Q: A phenylalanine in a loop, surrounded by prolines and acidic residues, marks this site on a sugar phosphate isomerase/epimerase from Actinomycetes. The binder is an antibody Fv.

Target: MSHKNSQVKPPLNRRVLTIGIRADAFAPEDLPPEFATVEELAAQMDRAWPALQAAGIDGEQCRIGLDPDEAEAELRRRFDGHSFGVALIGGGIRNVPENTVLFERIVNVLIDLQPGIRLSFNTHPSNALEALQRWLDR

Starting design: VH: QVQLQQSGPRLVRPSQTLSLTCAISGDSVSKIRARWNWIRQSPSRGLEWLGYTYYDDGWNNDYAVSVKSRITVNPDTSRNQFTLQLNSVTPEDTALYYCARRSIFGILAYWGQGTLVTVSS VL: QSALTQPASVSGSPGQSITISCTGTSSDVVSIDSASWYQQHPDKAPKVLLYYVSNRVSGVSSRFSGSKSGNTASLTISGLQAEDQADYHCSSRKNGYALVFGGGTKLTVL

Folding the sequences together gives this model.
Amino acid sequence: MSHKNSQVKPPLNRRVLTIGIRADAFAPEDLPPEFATVEELAAQMDRAWPALQAAGIDGEQCRIGLDPDEAEAELRRRFDGHSFGVALIGGGIRNVPENTVLFERIVNVLIDLQPGIRLSFNTHPSNALEALQRWLDR
Amino acid sequence: QVQLQQSGPRLVRPSQTLSLTCAISGDSVSKIRARWNWIRQSPSRGLEWLGYTYYDDGWNNDYAVSVKSRITVNPDTSRNQFTLQLNSVTPEDTALYYCARRSIFGILAYWGQGTLVTVSS
Amino acid sequence: QSALTQPASVSGSPGQSITISCTGTSSDVVSIDSASWYQQHPDKAPKVLLYYVSNRVSGVSSRFSGSKSGNTASLTISGLQAEDQADYHCSSRKNGYALVFGGGTKLTVL
């Protein structure tokens, strides 16, 4: 379902920035429980971006750590010379209460770097395209 | 691999304090973003979360309302363990007690072996 | 009562599918979106199967699946097997990071 009936302004452009926690930021005991190893999570992440590109998504992947200062630095690097209409923030950031300060930092950095950026949220790695299309199909 | 080993007495008299210990291996009790929980189980109440301790800019606790006036959960960094103290026990506190590690994804993936505590005179 | 409500028991035959429900009885402090499911065999600690309603823990059979509708989370076990006979507990986040458990459901495989 798109946001076609909203008065929120559409994305500034069709370029997407996906933001997710890199696999090696997790200690093994802190992995998302569907993965037994960091390597399994990394392999899933390595497949996810090409799948979005194959579906016609244009943009970049931003892989961050758990530290808000390092995440901010990585985001600023990705925006150097680039603009994005939509940022997709992964569930490992948004749905984990222990990551609230990280999530808060990311949102405020995005607001500073790209006023008017639309934020999109997926609930599972497999529905990232559907989440992005809620804004991109406006 | 994280393992939790429980110890403590199995018989406690009414009005006394129940004290249990959970020793941690494969992780640190001061690990940021891990919460160290106590849960109990009885036929009448099923599984009942009691409380946790965790480190995030200092030590923090939260306790279930039903026991909040009587419970303390304390970390011990030197021994890498955490304890449950439940004051003024009654026979209604008879239960199988578990310690468990709660991950940043909110699940209890690592449990102690359980300690059946009987409160009777 | 502001707890998670589960049926006390369910039963099924080998090969069938069964569903166990978990309904929040108060919406003000219980978040069904953080629902987790635990399996407990006799004399064993609970073992987590699913979290965030439908995310399957590594090593858990794809016969176990989760869903939600309104304030109810559901655990479905397809292709029922004898080893599935156990108690099943739902859990959810309450007010901050506290946990609440349902009363548990005894699954009997006939």
């Amino acid at each position: 379902m798109s946001h076609k009936n909203s008065q929120v302004k559409p994305p500034l452009n069709r370029r997407v920035l996906t933001i997710g926690i890199r696999a090696d930021a997790f200690a093994p005991e802190d992995l998302p429980p569907e993965f037994a190893t960091v390597e399994e999570l990394a392999a899933q992440m390595d497949r996810a971006w090409p799948a979005l590109q194959a579906a016609g998504i244009d943009g970049e992947q931003c892989r961050i750590g758990l530290d808000p200062d390092e995440a901010e630095a990585e985001l600023r690097r990705r925006f150097d010379g680039h603009s994005f209409g939509v940022a997709l923030i992964g569930g490992g950031i948004r749905n984990v209460p222990e990551n609230t300060v990280l999530f808060e930092r990311i949102v405020n950095v995005l607001i500073d770097l790209q006023p008017g950026i639309r934020l999109s949220f997926n609930t599972h790695p497999s529905n990232a395209l559907e989440a992005l299309q809620r804004w991109l199909d406006r | 691999q994280v393992q939790l080993q429980q110890s403590g007495p199995r018989l406690v008299r009414p009005s006394q304090t129940l004290s249990l210990t959970c020793a941690i291996s494969g992780d640190s009790v001061s690990k940021i973003r891990a919460r160290w929980n106590w849960i109990r189980q009885s036929p009448s109440r099923g599984l009942e979360w009691l409380g946790y301790t965790y480190y995030d800019d200092g030590w923090n606790n939260d306790y279930a309302v039903s026991v909040k006036s009587r419970i303390t959960v304390n970390p011990d960094t030197s021994r890498n363990q955490f304890t449950l103290q439940l004051n003024s026990v009654t026979p209604e506190d008879t239960a199988l007690y578990y310690c468990a590690r709660r991950s940043i994804f909110g699940i209890l993936a690592y449990w102690g072996q359980g300690t059946l505590v009987t409160v009777s005179s | 009562q502001s707890a998670l409500t589960q049926p006390a028991s369910v039963s099924g035959s080998p090969g069938q599918s069964i569903t166990i429900s978990c309904t929040g009885t108060s919406s003000d402090v219980v978040s069904i979106d953080s629902a987790s499911w635990y399996q407990q065999h006799p004399d064993k600690a609970p073992k987590v199967l699913l979290y965030y309603v439908s995310n399957r823990v590594s090593g858990v059979s794809s016969r176990f699946s989760g869903s939600k509708s309104g304030n109810t989370a559901s655990l479905t076990i397809s292709g029922l097997q004898a080893e599935d006979q156990a108690d099943y507990h739902c859990s959810s986040r309450k007010n901050g990071y506290a946990l609440v458990f349902g009363g548990g459901t005894k699954l009997t495989v006939l």

H: and L: mark the binder's heavy and light chains, target residues have no prefix, and numbering is sequential along each chain. How does the binder sit?

A: CDR-H3 lies against F26, V96 and the stretch from L31 to P33. Basic heavy-chain residues pair with E29, D30 and E98, while the light chain covers P33 to A36, N95 and P97. All structures and outcomes here are computed, not measured. Each variant is compared with the reference, the best design so far.

Q: What does L:R56→H do in CDR-L2?

A: Predicted binding stays about the same, so the edit is not kept. The arginine only grazes E34, and the histidine is just as marginal against P33 and E34.

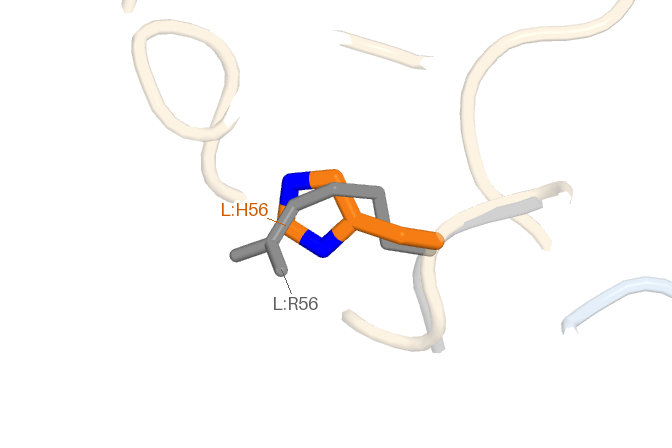
L:R56→H, with the old side chain gray and the new one orange; target residues, blue in close-ups, are too distant to be drawn here. Only one of the repeated predictions is pictured each time, with dashes for its possible hydrogen bonds; the text goes by what most predictions agree on, which may be fewer bonds.

Q: What about H:R33→Y in CDR-H1 together with H:S103→N in CDR-H3?

A: The pair is predicted to impair binding severely and is dropped. H:R33 rests on L66 and hydrogen-bonds to its backbone and to N99, whereas H:S103 has no stable contact. The variant cannot be placed on the target with confidence, so its contacts are unknown, and neither edit can be singled out.

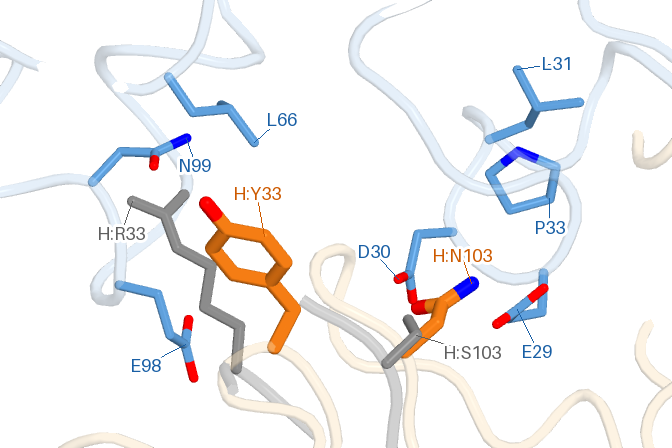
H:R33→Y and H:S103→N, with target residues including E29, D30, L66 and N99.

Q: How does H:I104→N fare in CDR-H3?

A: Predicted binding is weaker, and the reference stands. The isoleucine nestles against F26, V96 and E98. No reliable binding geometry emerges with asparagine, but a small polar amide probably suits this largely nonpolar patch poorly.

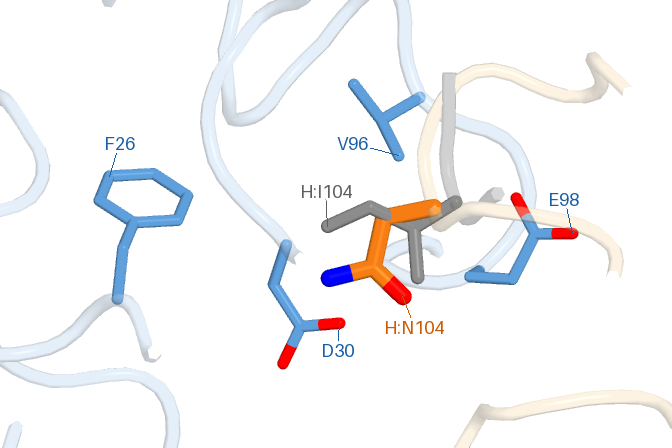
H:I104→N beside F26, D30, V96 and E98.

Q: And H:I104→M at the same position?

A: This edit is predicted to improve binding, and the variant becomes the reference. Methionine meets F26, V96 and E98 just as isoleucine does, so the contacts alone do not explain the gain. Its longer, flexible chain may fit the patch more closely while staying nonpolar, unlike asparagine.

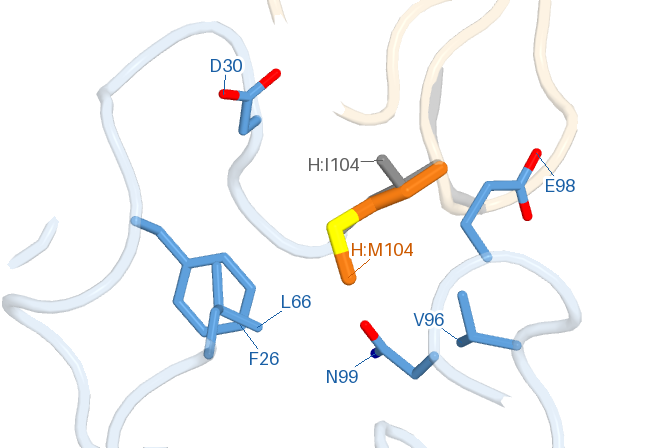
H:I104→M among target residues including F26, V96 and E98.

Q: What happens with H:R35→E in CDR-H1?

A: Predicted binding is much weaker, so H:R35 stays. The arginine forms a salt bridge with E98, and glutamate puts a negative charge beside that same carboxylate. Turning attraction into repulsion is the likely cause.

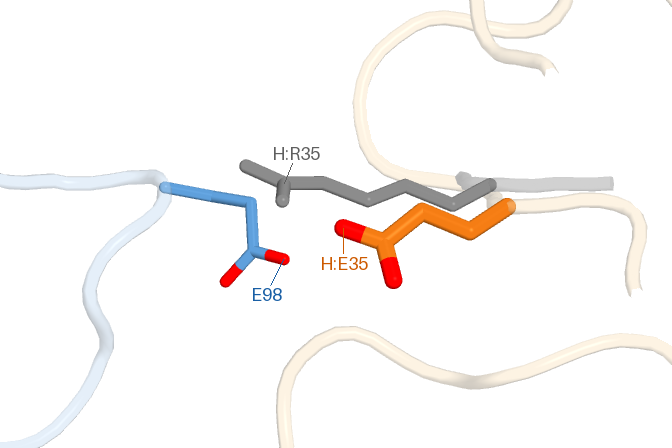
H:R35→E next to E98.

Q: What is the effect of H:I32→R in the same loop?

A: It leaves predicted binding essentially unchanged and is not adopted. Neither side chain holds a contact with the target. Extra positive charge seems to offer little without a partner, even at an acidic site.

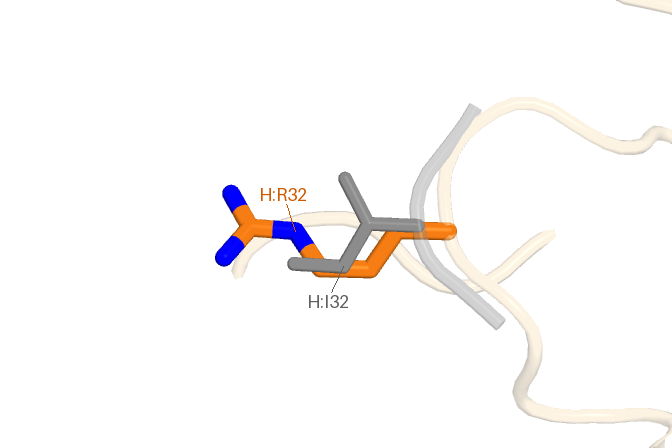
H:I32→R, with no target residue near enough to be drawn.

Q: How about H:K31→S in CDR-H1 with H:D56→F in CDR-H2?

A: Together they are predicted to impair binding greatly, and both are discarded. H:K31 makes salt bridges with E29 and D30, which serine cannot replace. H:F56 settles against E98 and V101, where the aspartate has no lasting contact. Meanwhile H:R33 picks up D30 but loses its contact with E98 and its hydrogen bonds to the L66 backbone and N99. The missing salt bridges are a plausible cause, though the edits are not separated.

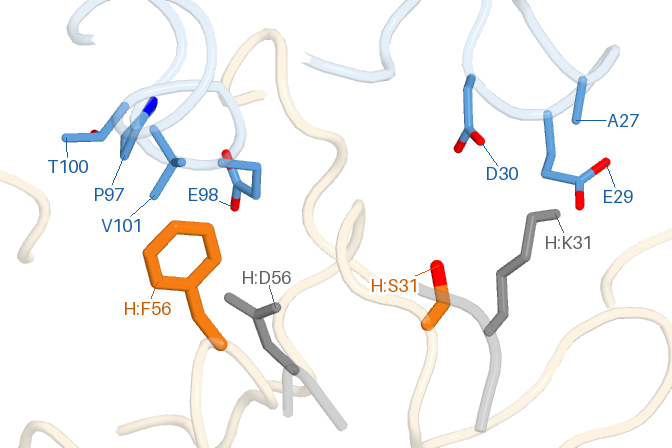
H:K31→S and H:D56→F, with target residues including E29, D30, E98 and V101.

Q: What does H:S103→N do alone?

A: It is predicted to impair binding, so serine remains. The serine has no stable contact, while asparagine brushes E29, L31 and P33. Such faint contacts give no clear explanation, although the larger side chain may crowd CDR-H3 against the target.

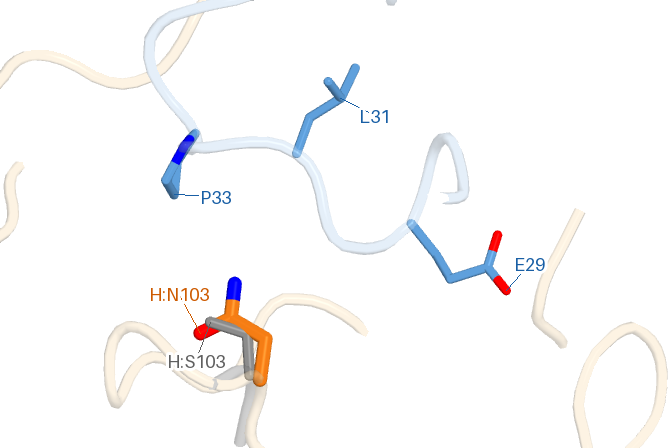
H:S103→N near E29, L31 and P33.

Q: What comes of H:G26→I in CDR-H1 plus H:F105→W in CDR-H3?

A: Predicted binding is stronger, and both edits enter the reference. Tryptophan keeps the phenylalanine's contacts with F26, L31, P32, P33 and V96, reaches G92, and adds hydrogen bonds to the backbone of D30 and L31. H:I26 loses the glycine's glancing contact with E29. The larger indole ring, with its NH donor, looks the likelier contributor, but the pair does not prove it.

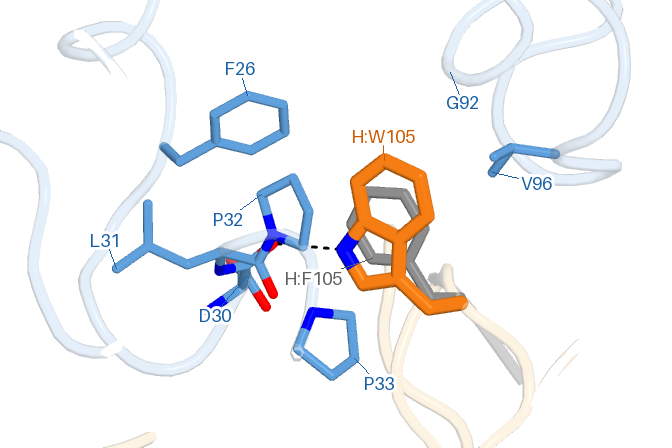
H:F105→W amid F26, D30, L31, P32, P33, G92 and V96.

Q: And H:W105→F combined with L:Y97→K in CDR-L3?

A: This variant has weaker predicted binding and is set aside. Phenylalanine gives up G92 and the backbone hydrogen bonds, and lysine loses the tyrosine's packing against P97. Elsewhere, H:R35 gains packing against E98 and L:R93 a salt bridge with it, apparently too little to compensate. Either edit, or both, could be responsible.

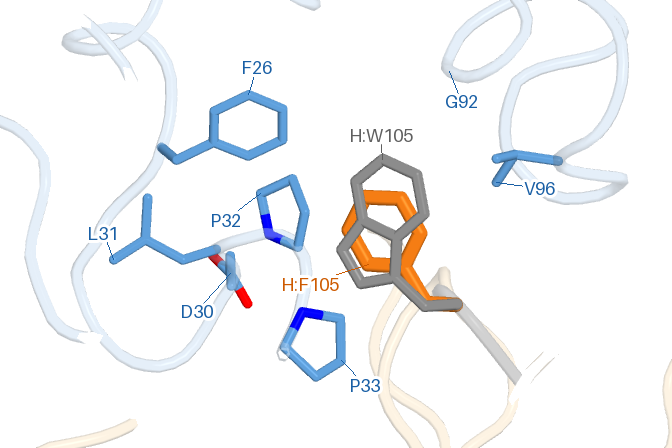
H:W105→F, with target residues including F26, D30, L31 and G92.

Q: How does H:R33→N turn out?

A: Binding is predicted to be weaker, and the arginine is retained. In the reference it lies along L66 and E98 and hydrogen-bonds to N99 and the L66 backbone. Asparagine only skims D30 and L66, and H:R101 loses its hydrogen bond to the E29 backbone. The shorter side chain probably cannot span this gap.

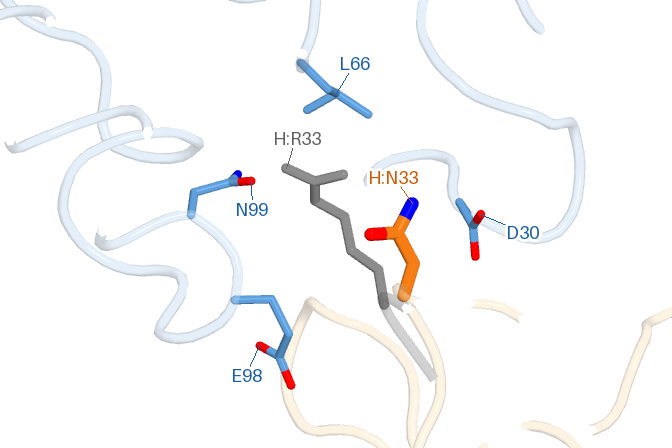
H:R33→N with D30, L66, E98 and N99.

Q: What about L:N55→I in CDR-L2?

A: The edit is predicted to improve binding and is carried into the reference. Asparagine scarcely reaches E34 and H124, whereas isoleucine packs against both. These polar target residues still offer a carbon chain and a ring face, which likely suit a nonpolar neighbour.

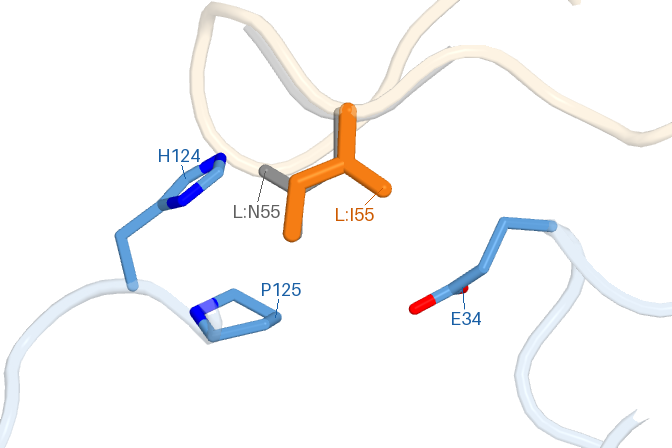
L:N55→I beside E34, H124 and P125.

Q: What does H:W105→Y do?

A: Predicted binding is far weaker, so tryptophan stays. Tyrosine holds on to L31, P32, P33 and V96 but loses F26, G92 and the hydrogen bonds to the D30 and L31 backbone. Packing of L:Y51 against E34 and of L:I55 against H124 also disappears. An aromatic ring alone seems insufficient, and since phenylalanine does reach F26, the hydroxyl may be a poor fit here.

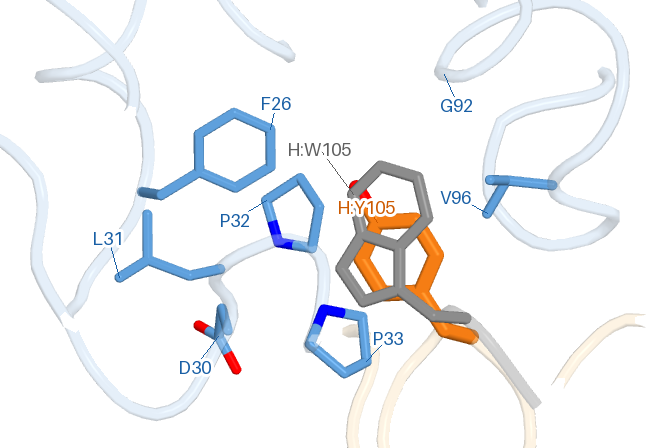
H:W105→Y amid F26, D30, L31, P32, P33, G92 and V96.

Q: And H:R33→Y by itself?

A: There is little change in predicted binding, and the reference keeps arginine. Tyrosine lies against L66, V96, E98 and N99 and preserves the hydrogen bond to N99, though not the one to the L66 backbone. H:W105 loses V96, and L:Y52 its hydrogen bond to the N95 backbone. Gains and losses appear to cancel. Set beside asparagine, this suggests that reach matters more than charge here. The earlier severe loss with H:S103→N may reflect that edit, the combination or the different reference.

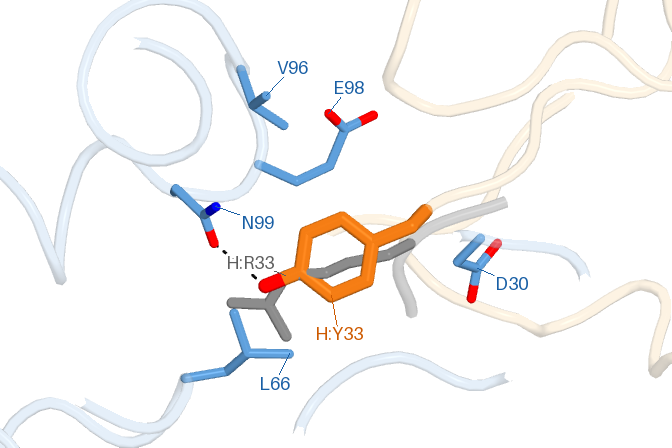
H:R33→Y with D30, L66, V96, E98 and N99.

Q: How does H:R101→K fare in CDR-H3?

A: Predicted binding is about level, and the edit is not taken up. Lysine keeps the salt bridge with D30 but lacks the arginine's packing against E29 and hydrogen bond to its backbone. H:D27 also stops packing against E29 and comes near the like charge of D30. The charge pair with D30 seems to be this position's main contribution.

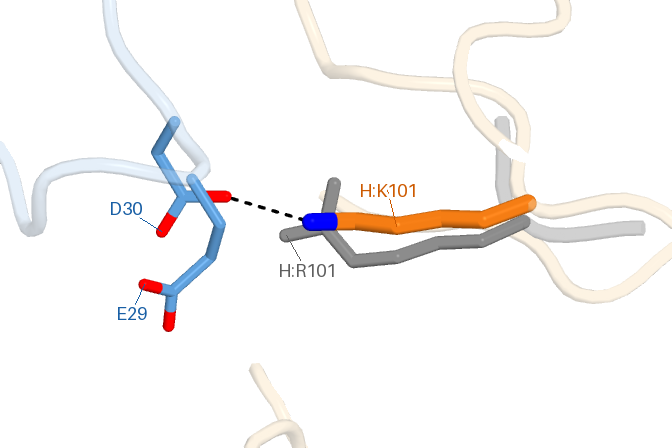
H:R101→K next to E29 and D30.

Q: What if H:R33→Y and H:W105→Y are made together?

A: The combination is predicted to impair binding heavily and is rejected. H:Y33 meets L66, E98 and N99, keeping the hydrogen bond to N99 but not to L66. H:Y105 again lacks F26, G92 and the backbone hydrogen bonds, while H:M104 gains contact with D30. The single-edit variants point to H:W105→Y as the main cause.

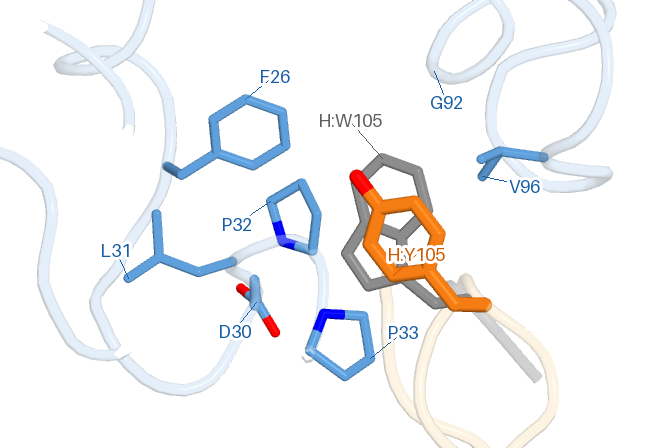
H:W105→Y, with target residues including F26, L31, P33 and V96.

Q: Which design is best overall?

A: It is the one carrying H:G26→I, H:I104→M, H:F105→W and L:N55→I. Its predicted binding is much stronger than that of the starting design, and its interface is modelled with confidence.

Final design: VH: QVQLQQSGPRLVRPSQTLSLTCAISIDSVSKIRARWNWIRQSPSRGLEWLGYTYYDDGWNNDYAVSVKSRITVNPDTSRNQFTLQLNSVTPEDTALYYCARRSMWGILAYWGQGTLVTVSS VL: QSALTQPASVSGSPGQSITISCTGTSSDVVSIDSASWYQQHPDKAPKVLLYYVSIRVSGVSSRFSGSKSGNTASLTISGLQAEDQADYHCSSRKNGYALVFGGGTKLTVL

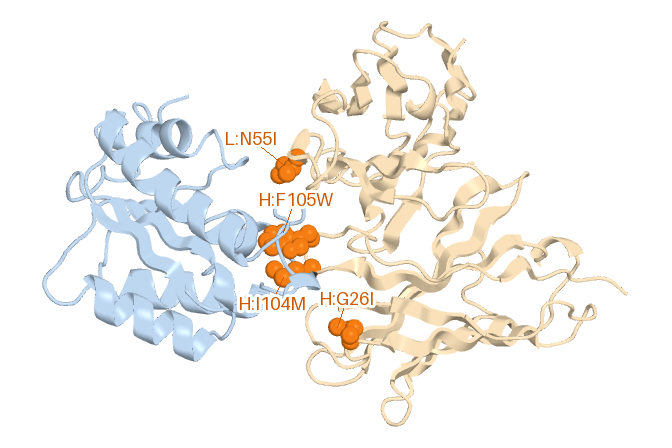
The whole final complex, with the target pale blue, the binder pale orange and the side chains that differ from the start as orange spheres.

Q: What does this target want from a binder?

A: The predictions favor a nonpolar centre flanked by positive charges. Tryptophan at H:105 covers F26, L31 to P33, G92 and V96 while bonding to the backbone, and methionine at H:104 lies beside it on F26 and V96. Around them, H:R35 pairs with E98, arginine or lysine at H:101 with D30, and H:K31 with E29 and D30, although the evidence for H:K31 comes from a paired edit. H:33 is best served by a long side chain that can hydrogen-bond to N99, such as arginine or tyrosine. In the light chain, the predictions favor isoleucine at L:55 against E34 and H124, and possibly tyrosine at L:97 on P97. H:I26 has no demonstrated benefit of its own.

They disfavor glutamate facing E98 at H:35, tyrosine at H:105, and asparagine at H:33, H:103 or H:104.